Engineer: The target is a bacterial DUF2059 domain-containing protein: MMKKLYIALFLLTSLSGYAQEKTYHEEVLRYFQVNGTADQYSNATKGLFDLLKNQYASKNVPDAVWNELKTETPKQVDRILNMLVSAYRGSYNQEDIQNMLAFYETGAGRQMLTDKTALDYEQQKEVTVFYNTPTGQKILTVEPDIAQNIGEISEIWSRDLYRMMVDKLAEKGYTM

The starting nanobody is: EVQLVESGGGLVQAGGSLRLSCVASGIIFGINFMAWYRQPPGNERDWVATILGEMLLYADSVKGRFTVSRDNAKNTLYLQMNSLEPEDTATYYCWDIANRIWGQGTLVTVSS

Structure prediction before any mutation:
């Protein structure tokens, strides 16, 4: 009897082992898609090109050159998002990320990201319930540190990206 | 919802100074990618200055006279404007690059 029970338990754990689980890294990257982080960095690259176009306005840089430089954008957004995973790993474990994903995929969670002053009564209850969970309480205590880390990483990334674009423009014969 | 509110505009004599503020609300990740623009009366909106992470970048017309700074704890972007000239007369707007949101603007009038 006990040998059959252990075999059954082993088989059940083996079958659950075939289920694919996302890695911490992949789940944080998905969270960045859901919470608007990825879009913010994509918009930051657009802002960078607007800035560069202003600075090079008198240099008659052809549109084809700008379009060629913009092909770097997806790679550079992927790069910063991967760097941000480290900031999250220091504060949030995998269970936290899964709980945060589940919340921000709800209507209340999305409303918090959009306009928290416009929550209706049921949404306010859902938000209160979430923030009373261990994950929710952790967000309240670590958010300032996370924001600072993201800011520091973003500063380095934006400086490096700007210098890269200036260097690429110089290689094509355009200098400020 | 991210909202931006500028303040600190007003009437000032040439050679004077003003400090503009832009308070952001609803921001989740801080104010890391921000810009100042201005729209002179009857004219197009002109770029003034940008914070792009650590980078502080200025239009040639304001370089050396204007300084951008931020206070992340208060979600506030600043524009310190010194040695003001009548040509600086405009409505000043802050722009959140990452969220693509404009503020309502604050009017600066520089008299001779």
């Amino acid at each position: 009897m006990m040998k059959k029970l252990y075999i059954a338990l082993f088989l059940l754990t083996s079958l659950s082992g075939y289920a694919q689980e996302k890695t911490y890294h992949e789940e944080v990257l998905r969270y960045f898609q859901v919470n608007g982080t990825a879009d913010q960095y994509s918009n930051a690259t657009k802002g960078l090109f607007d800035l560069l176009k202003n600075q090079y306005a008198s240099k008659n840089v052809p549109d084809a050159v700008w379009n060629e430089l913009k092909t770097e954008t997806p790679k550079q957004v992927d790069r910063i998002l991967n760097m941000l995973v480290s900031a999250y790993r220091g504060s949030y474990n995998q269970e936290d990320i899964q709980n945060m994903l589940a919340f921000y995929e709800t209507g209340a969670g999305r409303q918090m990201l959009t306009d928290k002053t416009a929550l209706d009564y049921e949404q306010q209850k859902e938000v209160t319930v979430f923030y009373n969970t261990p994950t929710g309480q952790k967000i309240l205590t670590v958010e300032p540190d996370i924001a600072q880390n993201i800011g520091e990483i973003s500063e380095i990334w934006s400086r490096d990206l700007y210098r890269m674009m200036v260097d690429k423009l110089a290689e094509k014969g355009y200098t400020m | 919802e991210v909202q931006l509110v500028e303040s600190g505009g007003g009437l000032v004599q040439a050679g004077g100074s003003l400090r503009l503020s832009c308070v952001a609300s609803g921001i989740i990740f801080g104010i890391n990618f921000m810009a100042w623009y201005r729209q002179p009366p009857g004219n197009e909106r002109d770029w003034v200055a940008t914070i792009l992470g650590e980078m502080l970048l200025y239009a040639d017309s304001v370089k050396g006279r204007f300084t951008v700074s931020r206070d992340n704890a208060k979600n506030t972007l600043y524009l310190q404007m010194n040695s003001l000239e009548p040509e600086d007369t405009a409505t000043y707007y802050c722009w959140d690059i990452a969220n693509r949101i404009w503020g309502q603007g604050t009017l600066v009038t520089v008299s001779s």

Analyst: All the structures and binding outcomes here are computational predictions, and none has been measured.

Engineer: Numbering sequentially along each chain, is the binder mutation Gly53Thr something I'd regret ordering?

Analyst: Probably; predicted binding gets worse. Gly53, in CDR2, only grazes the target's Glu155 and Ser158, and with threonine no reliable pose emerges. A side chain that branches so near the backbone may fit poorly here. The starting design remains our template.

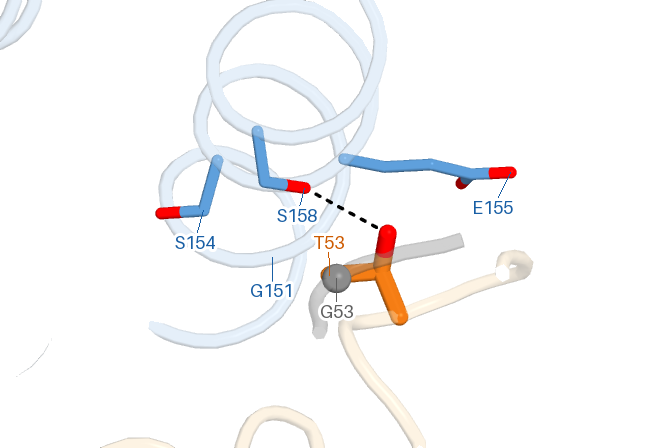
Gly53Thr near target Glu155 and Ser158, with the old residue in gray, the new one in orange and target residues in blue. These views use one predicted model apiece and draw its polar contacts as dashes; a bond that most other predictions lack is treated as absent in the text.

Engineer: Is Phe33His with Gly53Pro better, worse, or the same as the template?

Analyst: Worse, by prediction. Phe33 in CDR1 rests against the target's Ala44 and Ser154, whereas the variant cannot be placed with confidence. Histidine is smaller and more polar than phenylalanine, and proline restricts the CDR2 backbone where glycine leaves it flexible. Either could be responsible.

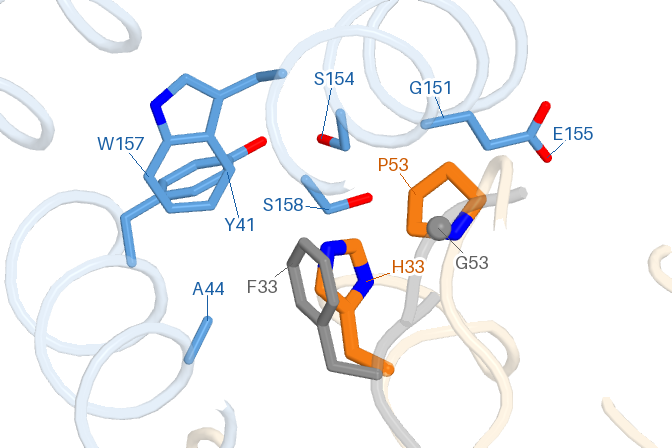
Phe33His and Gly53Pro, with target Ala44, Ser154, Glu155 and Ser158.

Engineer: Could Thr50Asp with Ala98Asp give the binder a tighter hold?

Analyst: No, a looser hold is predicted. Thr50 in CDR2 touches target Leu51, while Ala98 in CDR3 lies against target Gln40 and hydrogen-bonds through its backbone to target Asn43. The variant's pose is uncertain. Burying a carboxylate without a positive partner is costly, which could matter at either site.

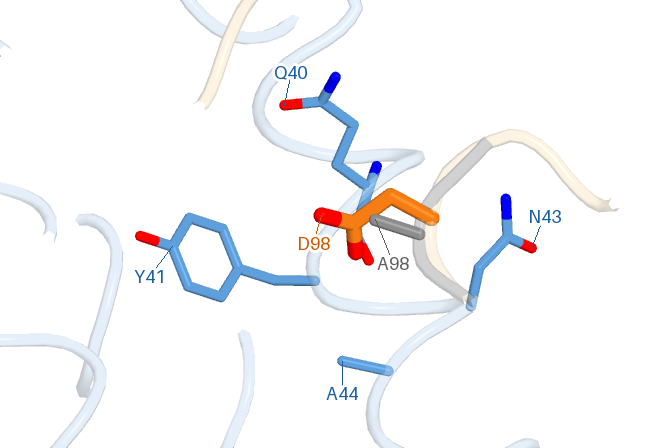
Ala98Asp beside target Gln40, Asn43 and Ala44.

Engineer: Would I regret ordering Glu54Asp, binding-wise?

Analyst: No, it greatly improves predicted binding. Both glutamate and aspartate at this CDR2 position form a salt bridge with target Arg159, and the binder's Asn99 loses its hydrogen bond to target Gln40, so the contacts don't explain the gain. Perhaps holding the same charge on a shorter side chain lets the binder sit more favorably. This variant becomes the template.

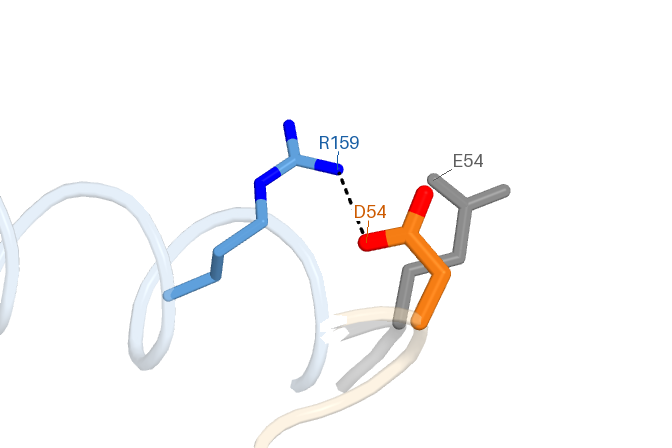
Glu54Asp beside target Arg159.

Engineer: How does Phe29Lys with Phe33Ile compare with that template?

Analyst: Its predicted binding is far worse. In the template's CDR1, Phe29 lies against target Tyr41 and Ser154, and Phe33 against target Leu48 and Ser158. With one ring exchanged for a charged chain and the other for a smaller, branched one, there is no dependable pose. Lost aromatic packing is a plausible cause, though the two effects can't be separated.

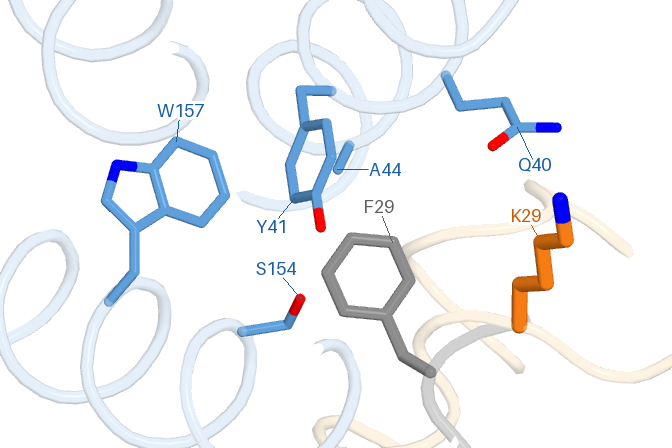
Phe29Lys among target Tyr41, Ser154 and Trp157.

Engineer: Could Met55Ile tighten the hold on the target?

Analyst: No, the modelled hold is looser. Met55 in CDR2 reaches along target Arg159, Tyr162 and Arg163, but isoleucine misses Arg163. Other contacts shift too: binder Phe29 moves from target Ser154 to Ile150, and binder Ile97 leaves target Gly47. Methionine's length and flexibility may suit this surface of long side chains better.

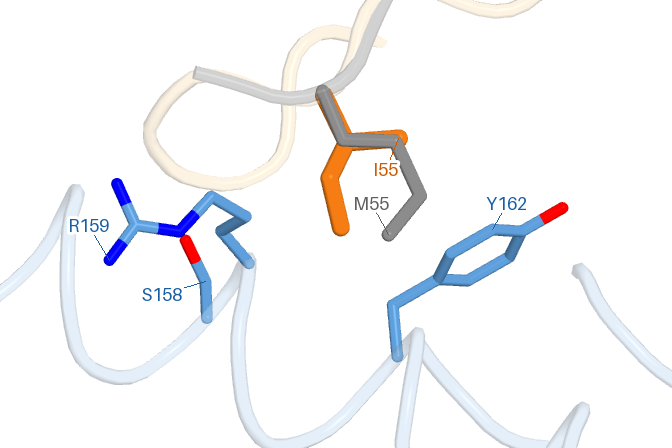
Met55Ile with target Ser158, Arg159 and Tyr162.

Engineer: Is Ile28Pro an order I'd regret?

Analyst: Probably; computed binding gets much worse. Ile28 in CDR1 leans on target Gln40, and the proline variant has no trustworthy placement. Proline removes a backbone NH and limits the loop's shapes, so it may disturb the neighboring binder residue Phe29 as well as giving up the isoleucine contact.

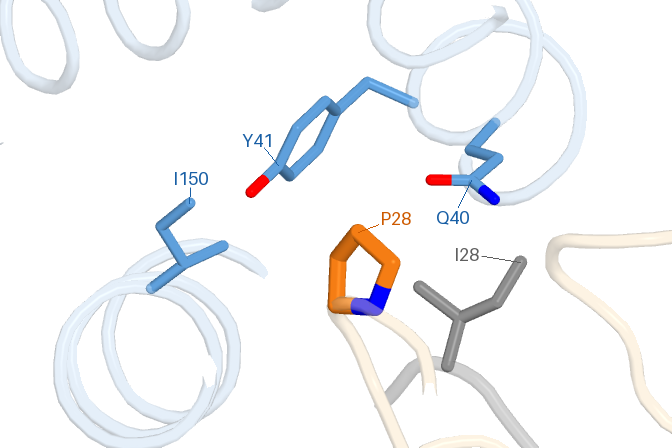
Ile28Pro near target Gln40, Tyr41 and Ile150.

Engineer: Is Leu52Gly with Asp54Ile better, worse, or the same?

Analyst: Far worse in the predictions. In CDR2, Leu52 sits against target Tyr162 and Asp54 pairs with target Arg159. Glycine removes the hydrophobic side chain from the first site, and isoleucine removes the charge from the second. No clear pose results, and either loss could account for that.

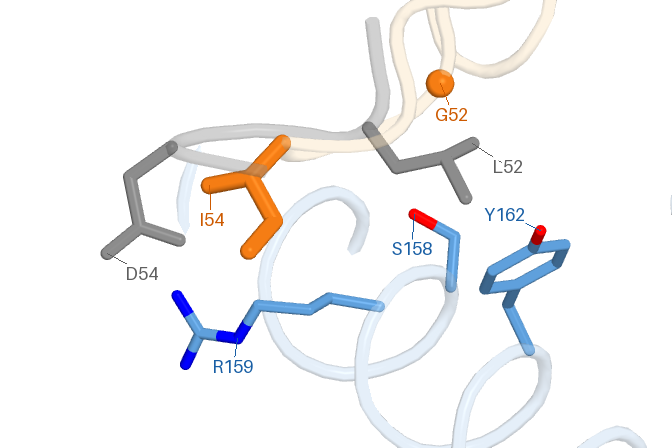
Leu52Gly and Asp54Ile, with target Ser158, Arg159 and Tyr162.

Engineer: Might Phe33Trp with Ala98Leu give a tighter hold?

Analyst: No, a much looser one is expected. Binder Phe33 meets target Leu48 and Ser158, while binder Ala98 sits against target Ala44, its backbone bonded to target Asn43. Both mutations add bulk where the surfaces already touch. Crowding is a reasonable guess, but the variant's pose is too uncertain to show it.

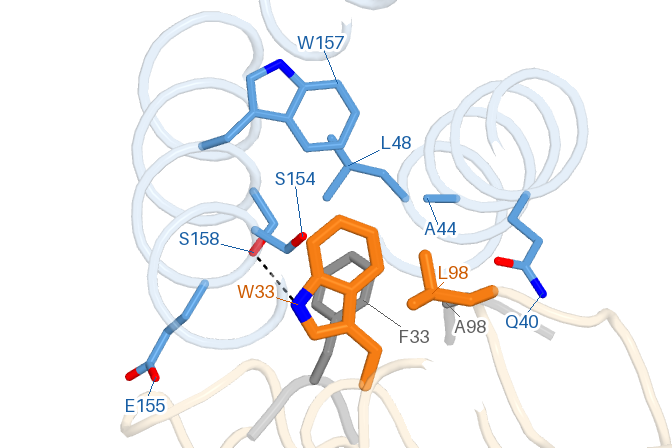
Phe33Trp and Ala98Leu, with target Ala44, Leu48 and Ser158.

Engineer: Would I regret ordering Gly53Ser?

Analyst: No, it improves predicted binding. Where glycine only brushes target Glu155, serine hydrogen-bonds to it and nestles against both it and target Arg159. Binder Asn99 regains its bond to target Gln40, although binder Asp54 loses its salt bridge to Arg159. Serine may work by supplying a hydroxyl without threonine's extra methyl, though the threonine variant has a different template. Ser53 joins Asp54 in the template.

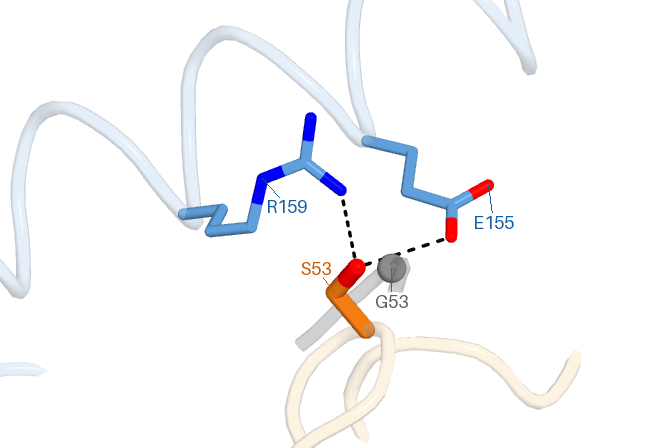
Gly53Ser beside target Glu155 and Arg159.

Engineer: Is Ile27Val with Ile28Asn better, worse, or the same as this template?

Analyst: Predicted binding is far worse. In CDR1, position 27 has no consistent target contact with either side chain. Ile28 lies against target Gln40 and Tyr41, and asparagine trades that packing for a hydrogen bond to Gln40. Binder Phe33 and Trp95 gain contacts, but binder Leu57 leaves target Leu51 and binder Asn99 loses its bond to Gln40. Position 28 is the likelier cause, although valine could alter the loop indirectly.

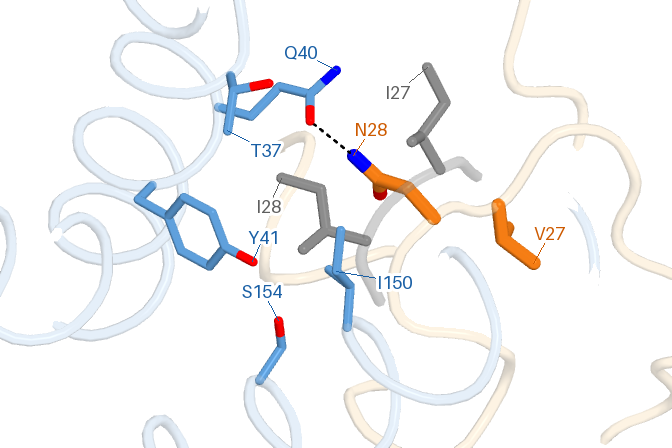
Ile27Val and Ile28Asn, with target Gln40 and Tyr41.

Engineer: Could Phe33Gly with Ser53Glu strengthen the hold?

Analyst: No, the predicted hold is far looser, with no reliable pose. Glycine deletes the binder ring that covers target Ala44 and Leu48. Glutamate replaces the serine that hydrogen-bonds to target Glu155, potentially setting two negative charges side by side. A cavity, repulsion or both could be at work.

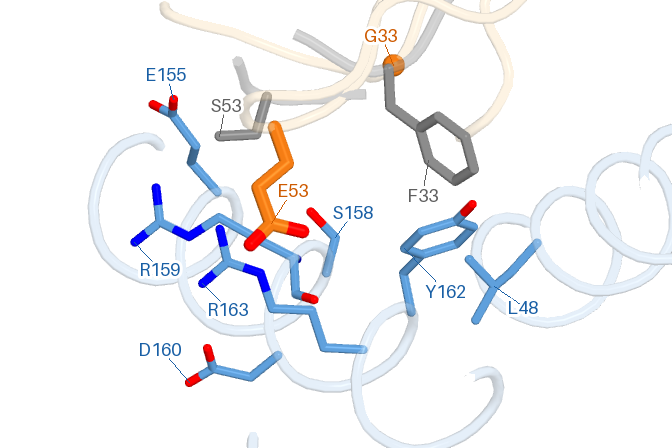
Phe33Gly and Ser53Glu, with target Leu48, Glu155 and Arg159.

Engineer: Is Phe33Tyr with Asn99Gln something I'd regret ordering?

Analyst: Probably; modelled binding gets much worse. The template has Phe33 against target Ala44 and Leu48, and CDR3's Asn99 bonded to target Gln40, while the variant's placement is unresolved. Tyrosine may push a hydroxyl into a nonpolar patch, or glutamine's extra length may misplace the amide. Even conservative mutations can change the fit.

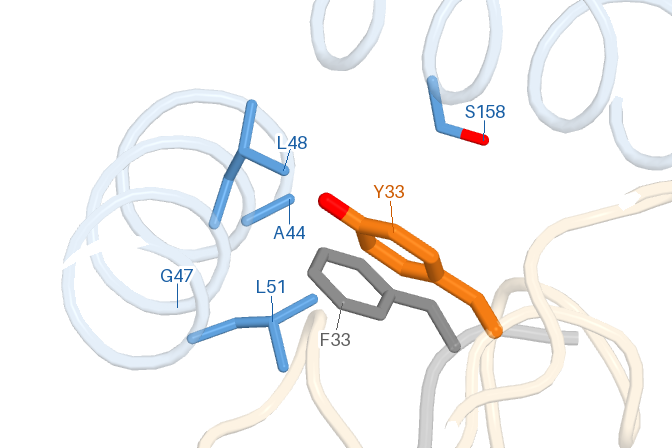
Phe33Tyr among target Ala44, Gly47, Leu48 and Leu51.

Engineer: Where does Leu52Glu with Ile97Leu stand against the template?

Analyst: It is predicted to bind far worse. Binder Leu52 contacts target Ser158 and Tyr162, and Ile97 in CDR3 lies over target Gly47. The variant has no convincing pose. Glutamate brings a charge to a site filled by hydrocarbon, and leucine changes the shape presented to the target helix, so either might contribute.

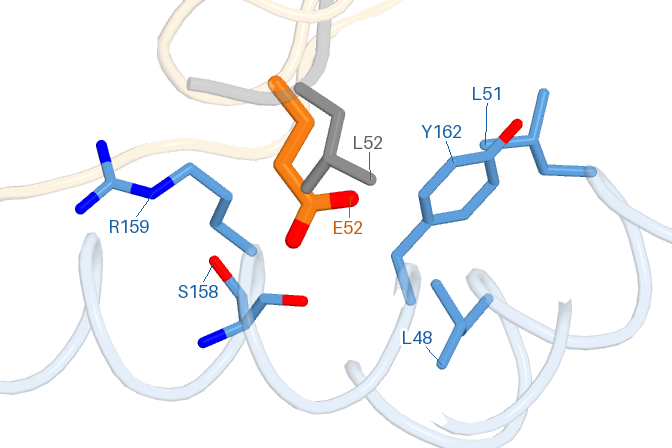
Leu52Glu near target Ser158, Arg159 and Tyr162.

Engineer: Could Ile28Leu with Arg100Gly give a tighter hold?

Analyst: No, the computed hold is much looser. Binder Ile28 touches target Gln40 and Tyr41, and Arg100 in CDR3 rests on target Asn43, but the new contacts can't be assigned. Leucine moves a branch point, while glycine removes a long side chain and may slacken CDR3. Their shares of the loss are unknown.

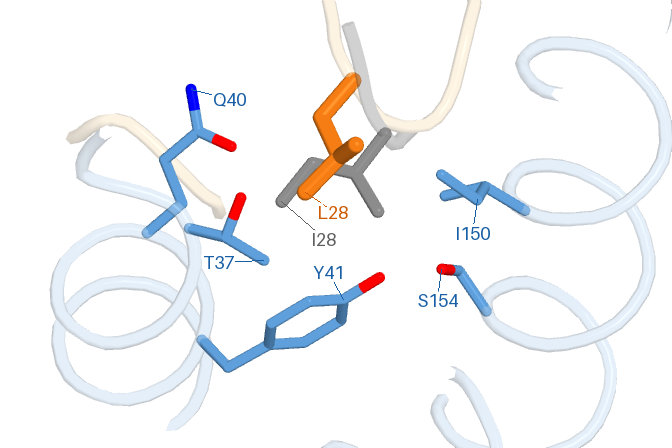
Ile28Leu near target Gln40, Tyr41 and Ile150.

Engineer: Would I regret ordering Leu52Ile with Asn99Ser?

Analyst: No, the pair improves predicted binding. Binder Ile52 keeps leucine's contact with target Tyr162 and exchanges target Ser158 for Arg159. Binder Ser99 bonds through its backbone to target Asn43, replacing asparagine's bond to target Gln40. In the binder's framework, Tyr37 gains a hydrogen bond to target Asn54 as Trp47 loses contact with it. This suggests a modest resettling that can't be credited to one mutation. Both enter the template.

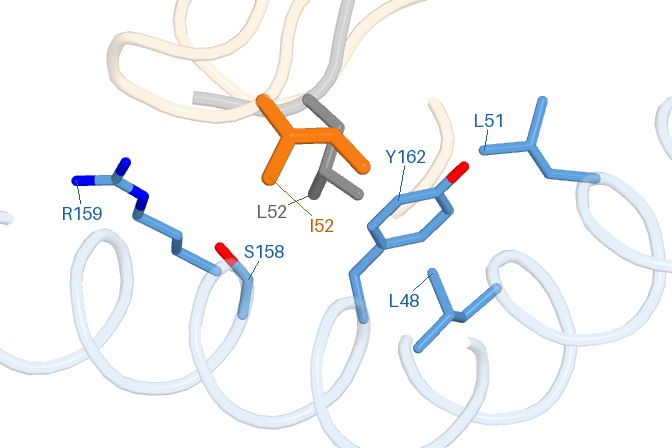
Leu52Ile with target Ser158, Arg159 and Tyr162.

Engineer: Is Asp54Leu with Ile97Leu better, worse, or the same?

Analyst: Far worse, as modelled. In this template binder Asp54 again forms its salt bridge with target Arg159, whereas leucine merely skims target Glu155. At binder position 97, leucine reaches target Leu48 and Leu51 instead of Gly47, and binder Trp95 loses its contact with Leu51. The missing charge pair is a plausible cause, but so is the CDR3 rearrangement.

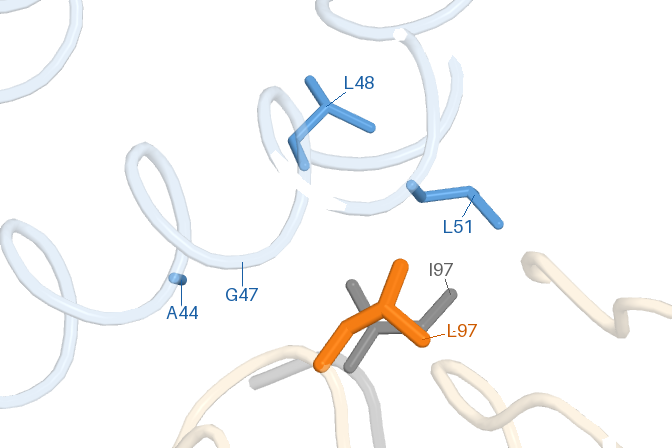
Ile97Leu among target Gly47, Leu48 and Leu51.

Engineer: Could Ile97Val give the binder a tighter hold?

Analyst: No, the predicted hold stays similar. Valine covers target Gly47 just as isoleucine does, and binder Thr50 picks up a hydrogen bond to target Gln55 without evident benefit. Both side chains branch next to the backbone, so isoleucine's extra carbon appears dispensable. The template keeps Ile97.

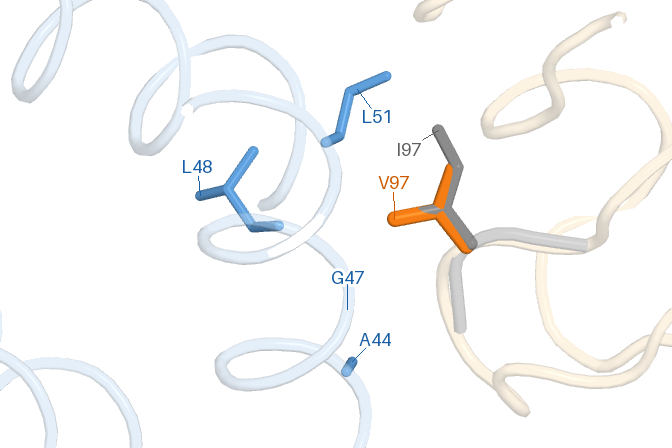
Ile97Val among target Ala44, Gly47, Leu48 and Leu51.

Engineer: Which design comes out best overall?

Analyst: The one carrying Leu52Ile, Gly53Ser, Glu54Asp and Asn99Ser. It has a confidently modelled interface and is predicted to bind far better than the start. Its sequence is: EVQLVESGGGLVQAGGSLRLSCVASGIIFGINFMAWYRQPPGNERDWVATIISDMLLYADSVKGRFTVSRDNAKNTLYLQMNSLEPEDTATYYCWDIASRIWGQGTLVTVSS

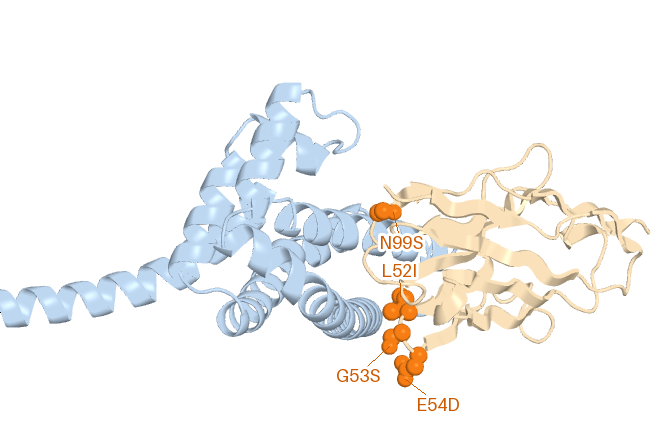
The whole final complex, with the target in pale blue, the binder in pale orange and the side chains that differ from the start as orange spheres.

Engineer: So what does this target want from a binder?

Analyst: Along the target helix bearing Glu155, Arg159, Tyr162 and Arg163, the predictions favor a closely fitted CDR2. That means a branched hydrophobic residue at 52 against Tyr162, a small serine at 53 bonding to Glu155, a short acid at 54 pairing with Arg159, and a flexible methionine at 55 reaching Arg163.

In CDR1 they favor hydrophobic packing, with Ile28 on target Gln40, Phe29 against target Tyr41 and Trp157, and Phe33 on target Leu48. In CDR3 they favor isoleucine or valine at 97 over target Gly47, small residues at 98 and 99 whose backbones bond to target Asn43, and Arg100, which forms a salt bridge with target Asp50 despite lying near target Lys46.

The predictions argue against proline at binder position 28, threonine at 53 and isoleucine at 55. More tentatively, because the evidence comes from paired mutations, they discourage replacing either CDR1 phenylalanine or Arg100, removing the acid at 54, putting leucine at 97, enlarging 98, or adding acids at 50, 52 or 53.